Mutating an antibody Fv against acyl carrier protein

The target was an acyl carrier protein from the Terrabacteria group.

Target sequence: MKDRILNILKSMDDSVDYVSETKLIDDKVIDSLTLTALISELESEFNIEIDMDDIVPENFNSVDAMTELVERLQDEQ

Starting Fv, with each chain numbered sequentially: VH: QVQLVQSGAEVKKPGSSVKVSCKASGGTINRPALSWVRQAPGQGLEWMGGILTTVDMTNYAQKFQGRVTITADESSAYMELSSLRSEDTAVYYCATWVREPGNKRVTYWGQGTLVTVSS VL: DIQMTQSPSTLSASVGDRVTITCRASQNVFRKLAWYQQKPGKAPNLLIYKASNLATGVPSRFSGSGSGTEFTLTISSLQPDDLATYYCQQVSLIWTFGQGTKVEVK

Folding the sequences together gives this model.
Amino acid sequence: MKDRILNILKSMDDSVDYVSETKLIDDKVIDSLTLTALISELESEFNIEIDMDDIVPENFNSVDAMTELVERLQDEQ
Amino acid sequence: QVQLVQSGAEVKKPGSSVKVSCKASGGTINRPALSWVRQAPGQGLEWMGGILTTVDMTNYAQKFQGRVTITADESSAYMELSSLRSEDTAVYYCATWVREPGNKRVTYWGQGTLVTVSS
Amino acid sequence: DIQMTQSPSTLSASVGDRVTITCRASQNVFRKLAWYQQKPGKAPNLLIYKASNLATGVPSRFSGSGSGTEFTLTISSLQPDDLATYYCQQVSLIWTFGQGTKVEVK
């Protein structure tokens, strides 16, 4: 699952070391256009619903946080 | 309860800009999203853009990209529309979501601001 | 962008009739769908959120159903106070409204 999320991120911007990054949102490594596309790609790839309440730095600051979010939403939905 | 109070009606000339404000009254605002929606006379609702304050992110409808700027400070949100033309004559609304206990969703709408664009 | 298509555009019905309005999304929106009522000169009021949840204070004659790409708003027994235009909306980082359905009473 983490590798699939990494592939989505790299398709948008391959210059970032996503594995080591822990402040993707807080340091604005991901801008609003990229975040919008990322959410859409995650919903499509994993057949999940990401709600406005899920869109917080704690869920998107790292690939590990995104992996946990996707796993939780798959279990709930 | 939160009320959204918008700035007053404006009459503008083509080619100018307008900035509409939206202020929450009463209580602390916890708004994961604030949006601007307009409605031309006799027409439907049209989303212009919004701001998601939890991640400091702004999104614009493609139709308005390049002409609209949405900003916010600690008490107010603003929508500025530039290069006005007669087709921009509309009522402009701000709207926000509030998550309430029990995982309920509530939306609040401002009273609307009429912007008239005429020579 | 996601497109939202409502049908019908205008609906004429009698008091007491069952009214059905449909909304079609161009792609899967899951249950991220809201319904609004708007009366002339007023801001829209939320009726339904997350496809089927009735908003606080909305009469129980209103109901919503659907998921994915097909959604329905139903008024079980039309009342005079229900004369309005109704909008569906997909609710995400980008909002998309349907074009509206004007409900008139015969």

Every structure and binding effect described here was predicted by computation rather than measured.

Round 1 put light K32V into the starting design, and the target was predicted to find it a looser partner. Light Lys32 had formed a salt bridge with target Glu43, packed against Glu49 and hydrogen bonded to the Ile50 backbone. Valine kept only the packing. A short hydrocarbon side chain cannot replace lysine's charged tip, which probably explained the loss. The starting design remained the baseline.

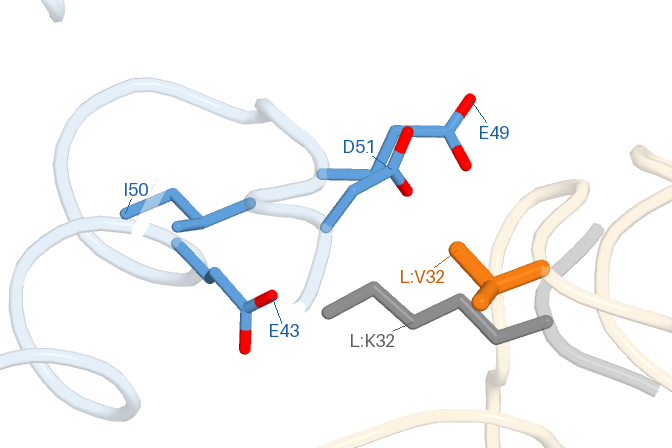
Light K32V beside target Glu43, Glu49, Ile50 and Asp51, with the old side chain gray, the new one orange and target residues blue. The close-ups each come from a single predicted structure, whose polar contacts are dashed; the description keeps to bonds found in a majority of the models.

For the light K32Y/I94Y variant in round 2, predicted affinity fell relative to the baseline. Light Tyr32 lay against target Glu49 and Asp51, but the salt bridge and backbone hydrogen bond were again missing. Light Ile94 had made no steady contact, and tyrosine there only grazed target Thr36. The mutations were not separated, but extra bulk seemed a poor substitute for positive charge on this acidic patch. Neither was kept.

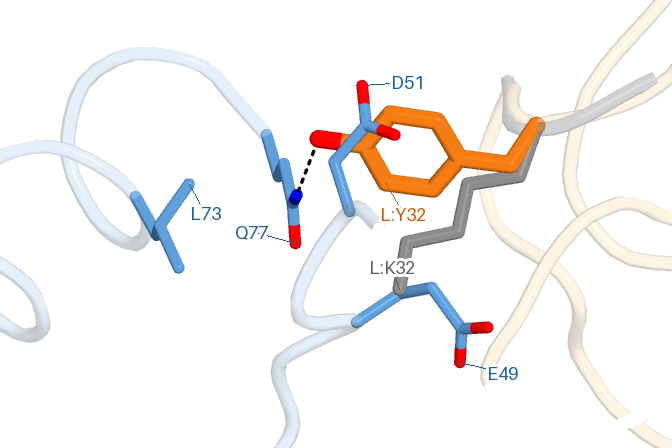
Light K32Y near target Glu49 and Asp51, with the old binder laid onto the new pose.

Round 3 built light F30L/R31H from the baseline, and it was the stronger binder in the model. Light Phe30 had covered target Glu43, Asn47, Ile48 and Glu49, whereas leucine touched just the glutamates. Light Arg31 had only brushed Glu49, but histidine hydrogen bonded to it through both backbone and side chain. Elsewhere, heavy Asp56, Met57 and Asn59 gained contacts with target Lys28, Asp31 and Ser32, respectively. Better polar pairing may have outweighed the lost packing, though neither mutation could claim the gain alone. This became the baseline.

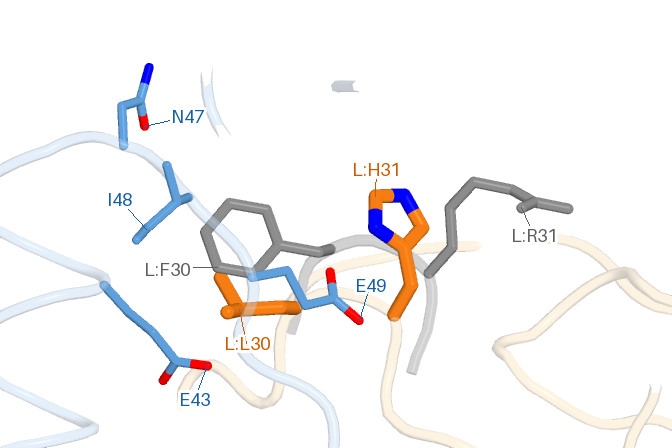
Light F30L/R31H with target Glu43, Asn47, Ile48 and Glu49.

Round 4 was heavy A33M, which came out as probably a better binder. By then, heavy Ala33 was only just reaching target Met52, and methionine packed properly against it. Met52 is a hydrophobic helix residue flanked by aspartates, so a longer, flexible nonpolar side chain plausibly filled space that alanine had left open. The mutation joined the baseline.

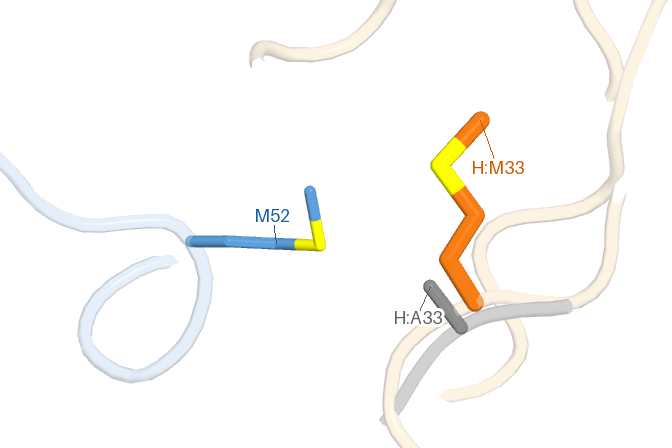
Heavy A33M next to target Met52.

Round 5 combined heavy V55T/R99Y/R105G with light L30Y, and I'd call it a predicted loser for binding. Heavy Val55 had rested on target Ile25, Ile55, Val56 and Pro57, and the more polar threonine let go of Ile55 and Val56. Heavy Tyr99 still packed on target Asp53 but lacked arginine's salt bridge, while heavy Gly105 gave up the bridges to Asp51 and Asp53. Light Tyr30 touched the same glutamates as leucine had. Lost charge pairing and thinner hydrophobic packing were both plausible causes, and the set was dropped.

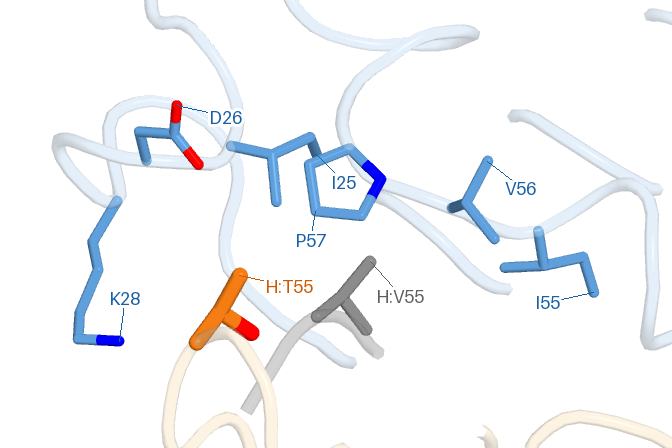
Heavy V55T among target Ile25, Lys28, Ile55, Val56 and Pro57.

As for heavy T58A with light S92N in round 6, the variant was expected to bind about as well as the baseline. Heavy Thr58 had only skimmed target Ser32, and Ala58 hydrogen bonded to it through the backbone, which needs no particular side chain. Light position 92 stayed at the fringe of target Met52. Heavy Asp56 lost its salt bridge to target Lys28, with no apparent net cost. The baseline did not change.

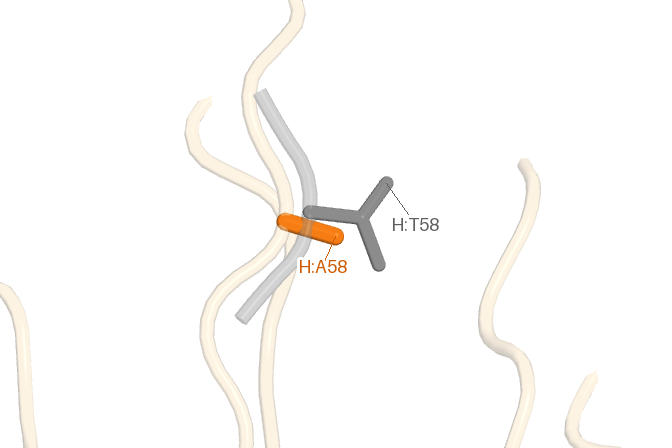
Heavy T58A, with no target residue close enough to be drawn.

With light H31V engineered in for round 7, the modelled grip on the target loosened. Light His31 had hydrogen bonded to target Glu49, while valine made no steady contact at all. Salt bridges also shuffled: heavy Arg99 and Arg105 let go of target Asp53, Arg99 took up Asp51, and light Lys50 reached Glu49. This single mutation supported the idea that histidine's hydrogen bonding was useful, so His31 stayed.

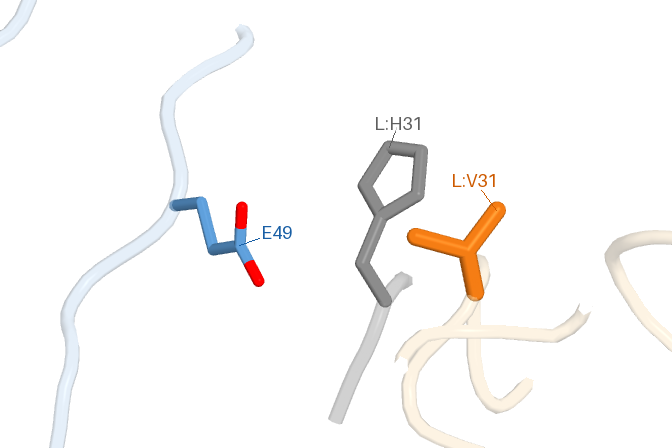
Light H31V beside target Glu49.

For light L93R in round 8, computed affinity fell sharply. Light Leu93 had nestled against target Leu35, Thr36 and Ile39 on one helix, along with Ile55 from a loop. Arginine held on to Thr36 alone, and heavy Val55 and Asp56 lost their backbone hydrogen bonds to target Lys28. Although the target is acidic overall, this patch is largely hydrophobic, and a long charged side chain probably could not settle into it. Leucine was retained.

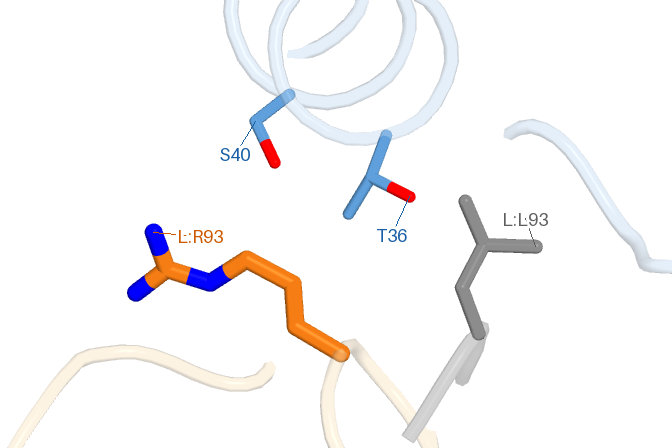
Light L93R near target Thr36 and Ser40, with the old binder laid onto the new pose.

Round 9 added heavy T54R/T58A and light V91L/W95Q to the baseline, giving a stronger predicted binder. Heavy Arg54 traded threonine's hydrogen bond to the target Ile55 backbone for a salt bridge with Asp53, while still packing on Val56. Light Leu91 packed against target Met52, which valine had scarcely reached. Heavy position 58 and light position 95 were marginal before and after. Elsewhere, heavy Pro32 gained packing on target Asp53, and heavy Leu52 lost its hold on Met52 and Ile55. The new charge pair and the leucine packing looked the likeliest contributors, but neither was isolated. All four mutations were carried forward.

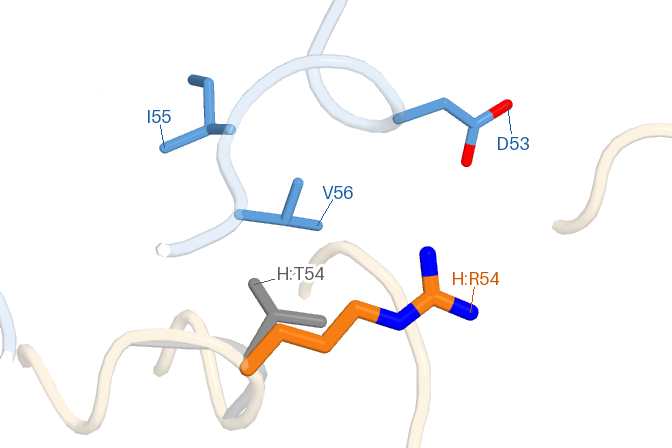
Heavy T54R with target Asp53, Ile55 and Val56.

Round 10, heavy R54T/V55I with light L30F/K32T, was flagged by the prediction as probably a much worse binder. Heavy Thr54 recovered its hydrogen bond to target Ile55 but surrendered the Asp53 salt bridge. Heavy Ile55 lost valine's packing on target Ile55 and its backbone hydrogen bond to Lys28. Light Phe30 touched only target Glu43, and light Thr32 kept only the packing on Glu49. The salt bridge from heavy Asp56 to target Lys28 and a hydrogen bond from light His31 to Glu49 went too. Losing lysine fitted the earlier results, but the size of the drop could not be pinned on one mutation. The baseline stood.

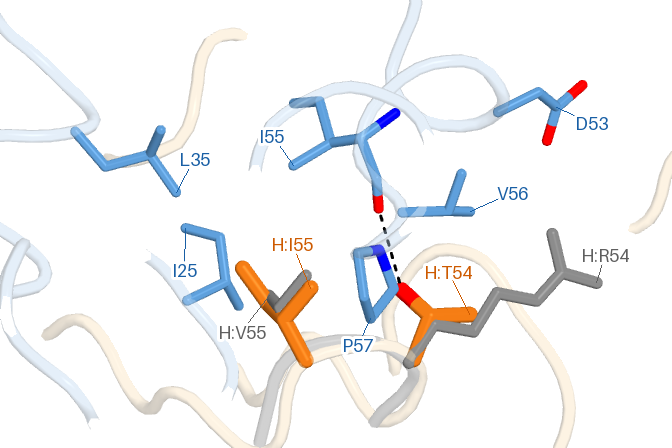
Heavy V55I/R54T with target Ile25, Leu35, Asp53, Ile55, Val56 and Pro57.

Round 11 tried heavy R105Y, which I'd call neutral for predicted binding. Heavy Arg105 had made a salt bridge with target Asp51, and tyrosine instead hydrogen bonded to Asp51 and Asp53. A neutral donor apparently served as well as a charge here, perhaps because heavy Arg54 and Arg99 already supplied positive charge nearby. The baseline kept arginine.

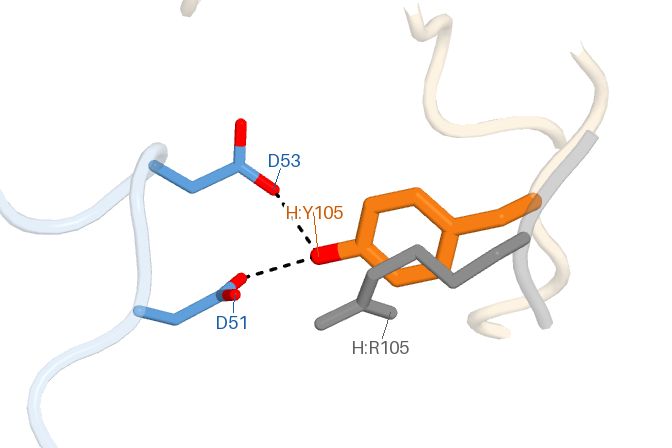
Heavy R105Y beside target Asp51 and Asp53.

Regarding heavy W97L/K104G in round 12, modelled binding was much like the baseline's. Heavy Trp97 had packed against target Met52, and leucine made no steady contact. Heavy position 104 had none with either residue. The tryptophan contact seemed dispensable, possibly because heavy Met33 and light Leu91 also covered Met52. The pair was not adopted.

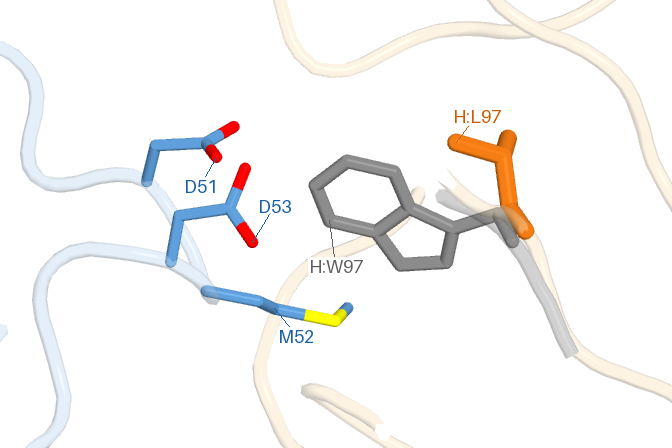
Heavy W97L near target Asp51, Met52 and Asp53.

When heavy M57N/W97K went in for round 13, the Fv was predicted to become a looser partner. Heavy Met57 had lain across target Asp31, Ser32 and Leu35, and asparagine replaced that packing with hydrogen bonds to Ser32 and Thr36. Heavy Lys97 lost the contact with target Met52. The backbone hydrogen bonds to target Lys28 also disappeared, although heavy Arg54 gained a salt bridge with Glu58. Since losing tryptophan had been tolerated in round 12, I suspected the missing methionine, but a new charge near Met52 could also have hurt. Both were discarded.

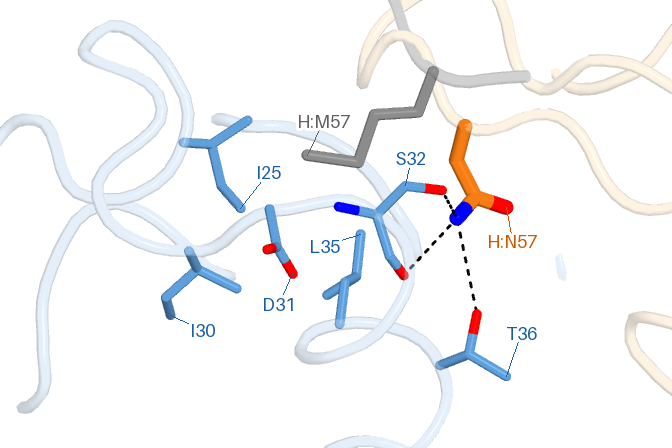
Heavy M57N with target Asp31, Ser32, Leu35 and Thr36.

For heavy T107S in round 14, expected affinity stayed level. Neither threonine nor serine made steady contact with the target, as suited a conservative swap outside the interface. Heavy Arg99 lost some packing on target Asp53 without evident consequence. The baseline was left as it was.

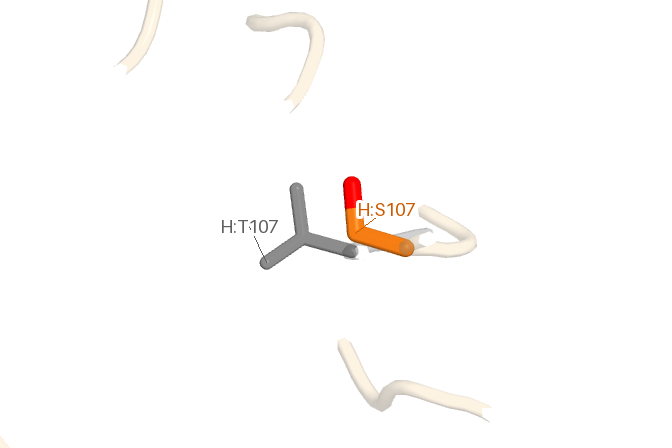
Heavy T107S, with no target residue near enough to appear.

Round 15 built heavy P32T with light K32P from the baseline, and it was computed to be the weaker binder. Heavy Thr32 packed on target Met52 and Asp53 just as proline had. Light Pro32 lost lysine's links to target Glu43 and Ile50 and only grazed Glu49, while the backbone hydrogen bonds to target Lys28 slipped again. Proline offers no charge or hydrogen bond donor and restricts the loop, so the light mutation was the likelier cause. Neither was kept.

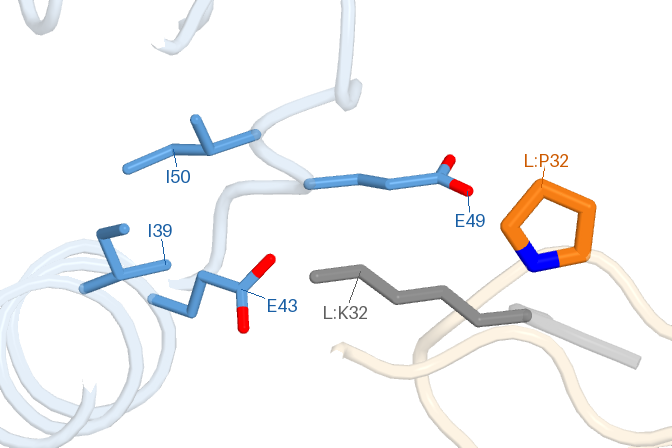
Light K32P with target Ile39, Glu43, Glu49 and Ile50.

The best design overall was the round 9 baseline, carrying heavy A33M/T54R/T58A and light F30L/R31H/V91L/W95Q. It was predicted to bind far better than the starting Fv, with a confidently modelled interface.

Final sequence: VH: QVQLVQSGAEVKKPGSSVKVSCKASGGTINRPMLSWVRQAPGQGLEWMGGILTRVDMANYAQKFQGRVTITADESSAYMELSSLRSEDTAVYYCATWVREPGNKRVTYWGQGTLVTVSS VL: DIQMTQSPSTLSASVGDRVTITCRASQNVLHKLAWYQQKPGKAPNLLIYKASNLATGVPSRFSGSGSGTEFTLTISSLQPDDLATYYCQQLSLIQTFGQGTKVEVK

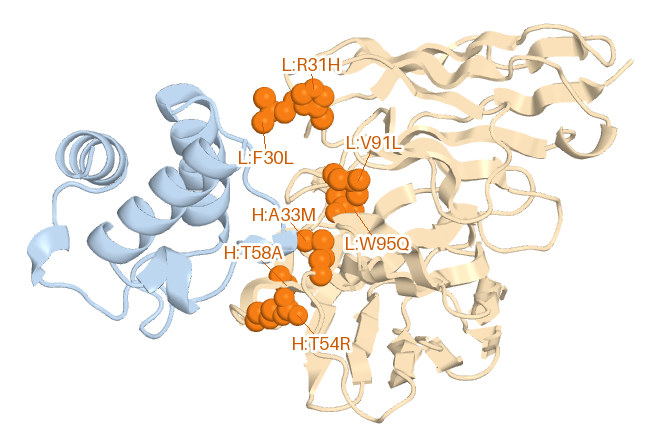
The final complex, with the target pale blue, the binder pale orange and side chains that differ from the start as orange spheres.

Taken together, the predictions favored charged or hydrogen bonding side chains against the target's acidic residues. Light position 32 wanted lysine for target Glu43 and the Ile50 backbone, and every variant replacing it did worse. Light position 31 preferred histidine to valine against target Glu49. Target Asp51 and Asp53 were served by heavy Arg54, Arg99 and Arg105, with tyrosine acceptable at 105, while heavy Asp56 paired with target Lys28.

On the hydrophobic patches, the predictions favored nonpolar side chains. The clearest cases were heavy Met33 on target Met52 and light Leu93 on the surface around target Thr36 and Ile55. Light Leu91 on Met52, heavy Val55 on the Ile25 and Pro57 patch, and heavy Met57 on Leu35 also looked worth keeping, though their evidence came from combined mutations. The main things to avoid were arginine at light 93, removing the charge at light 32 and, more tentatively, trading packing for polar groups at heavy 55 and 57.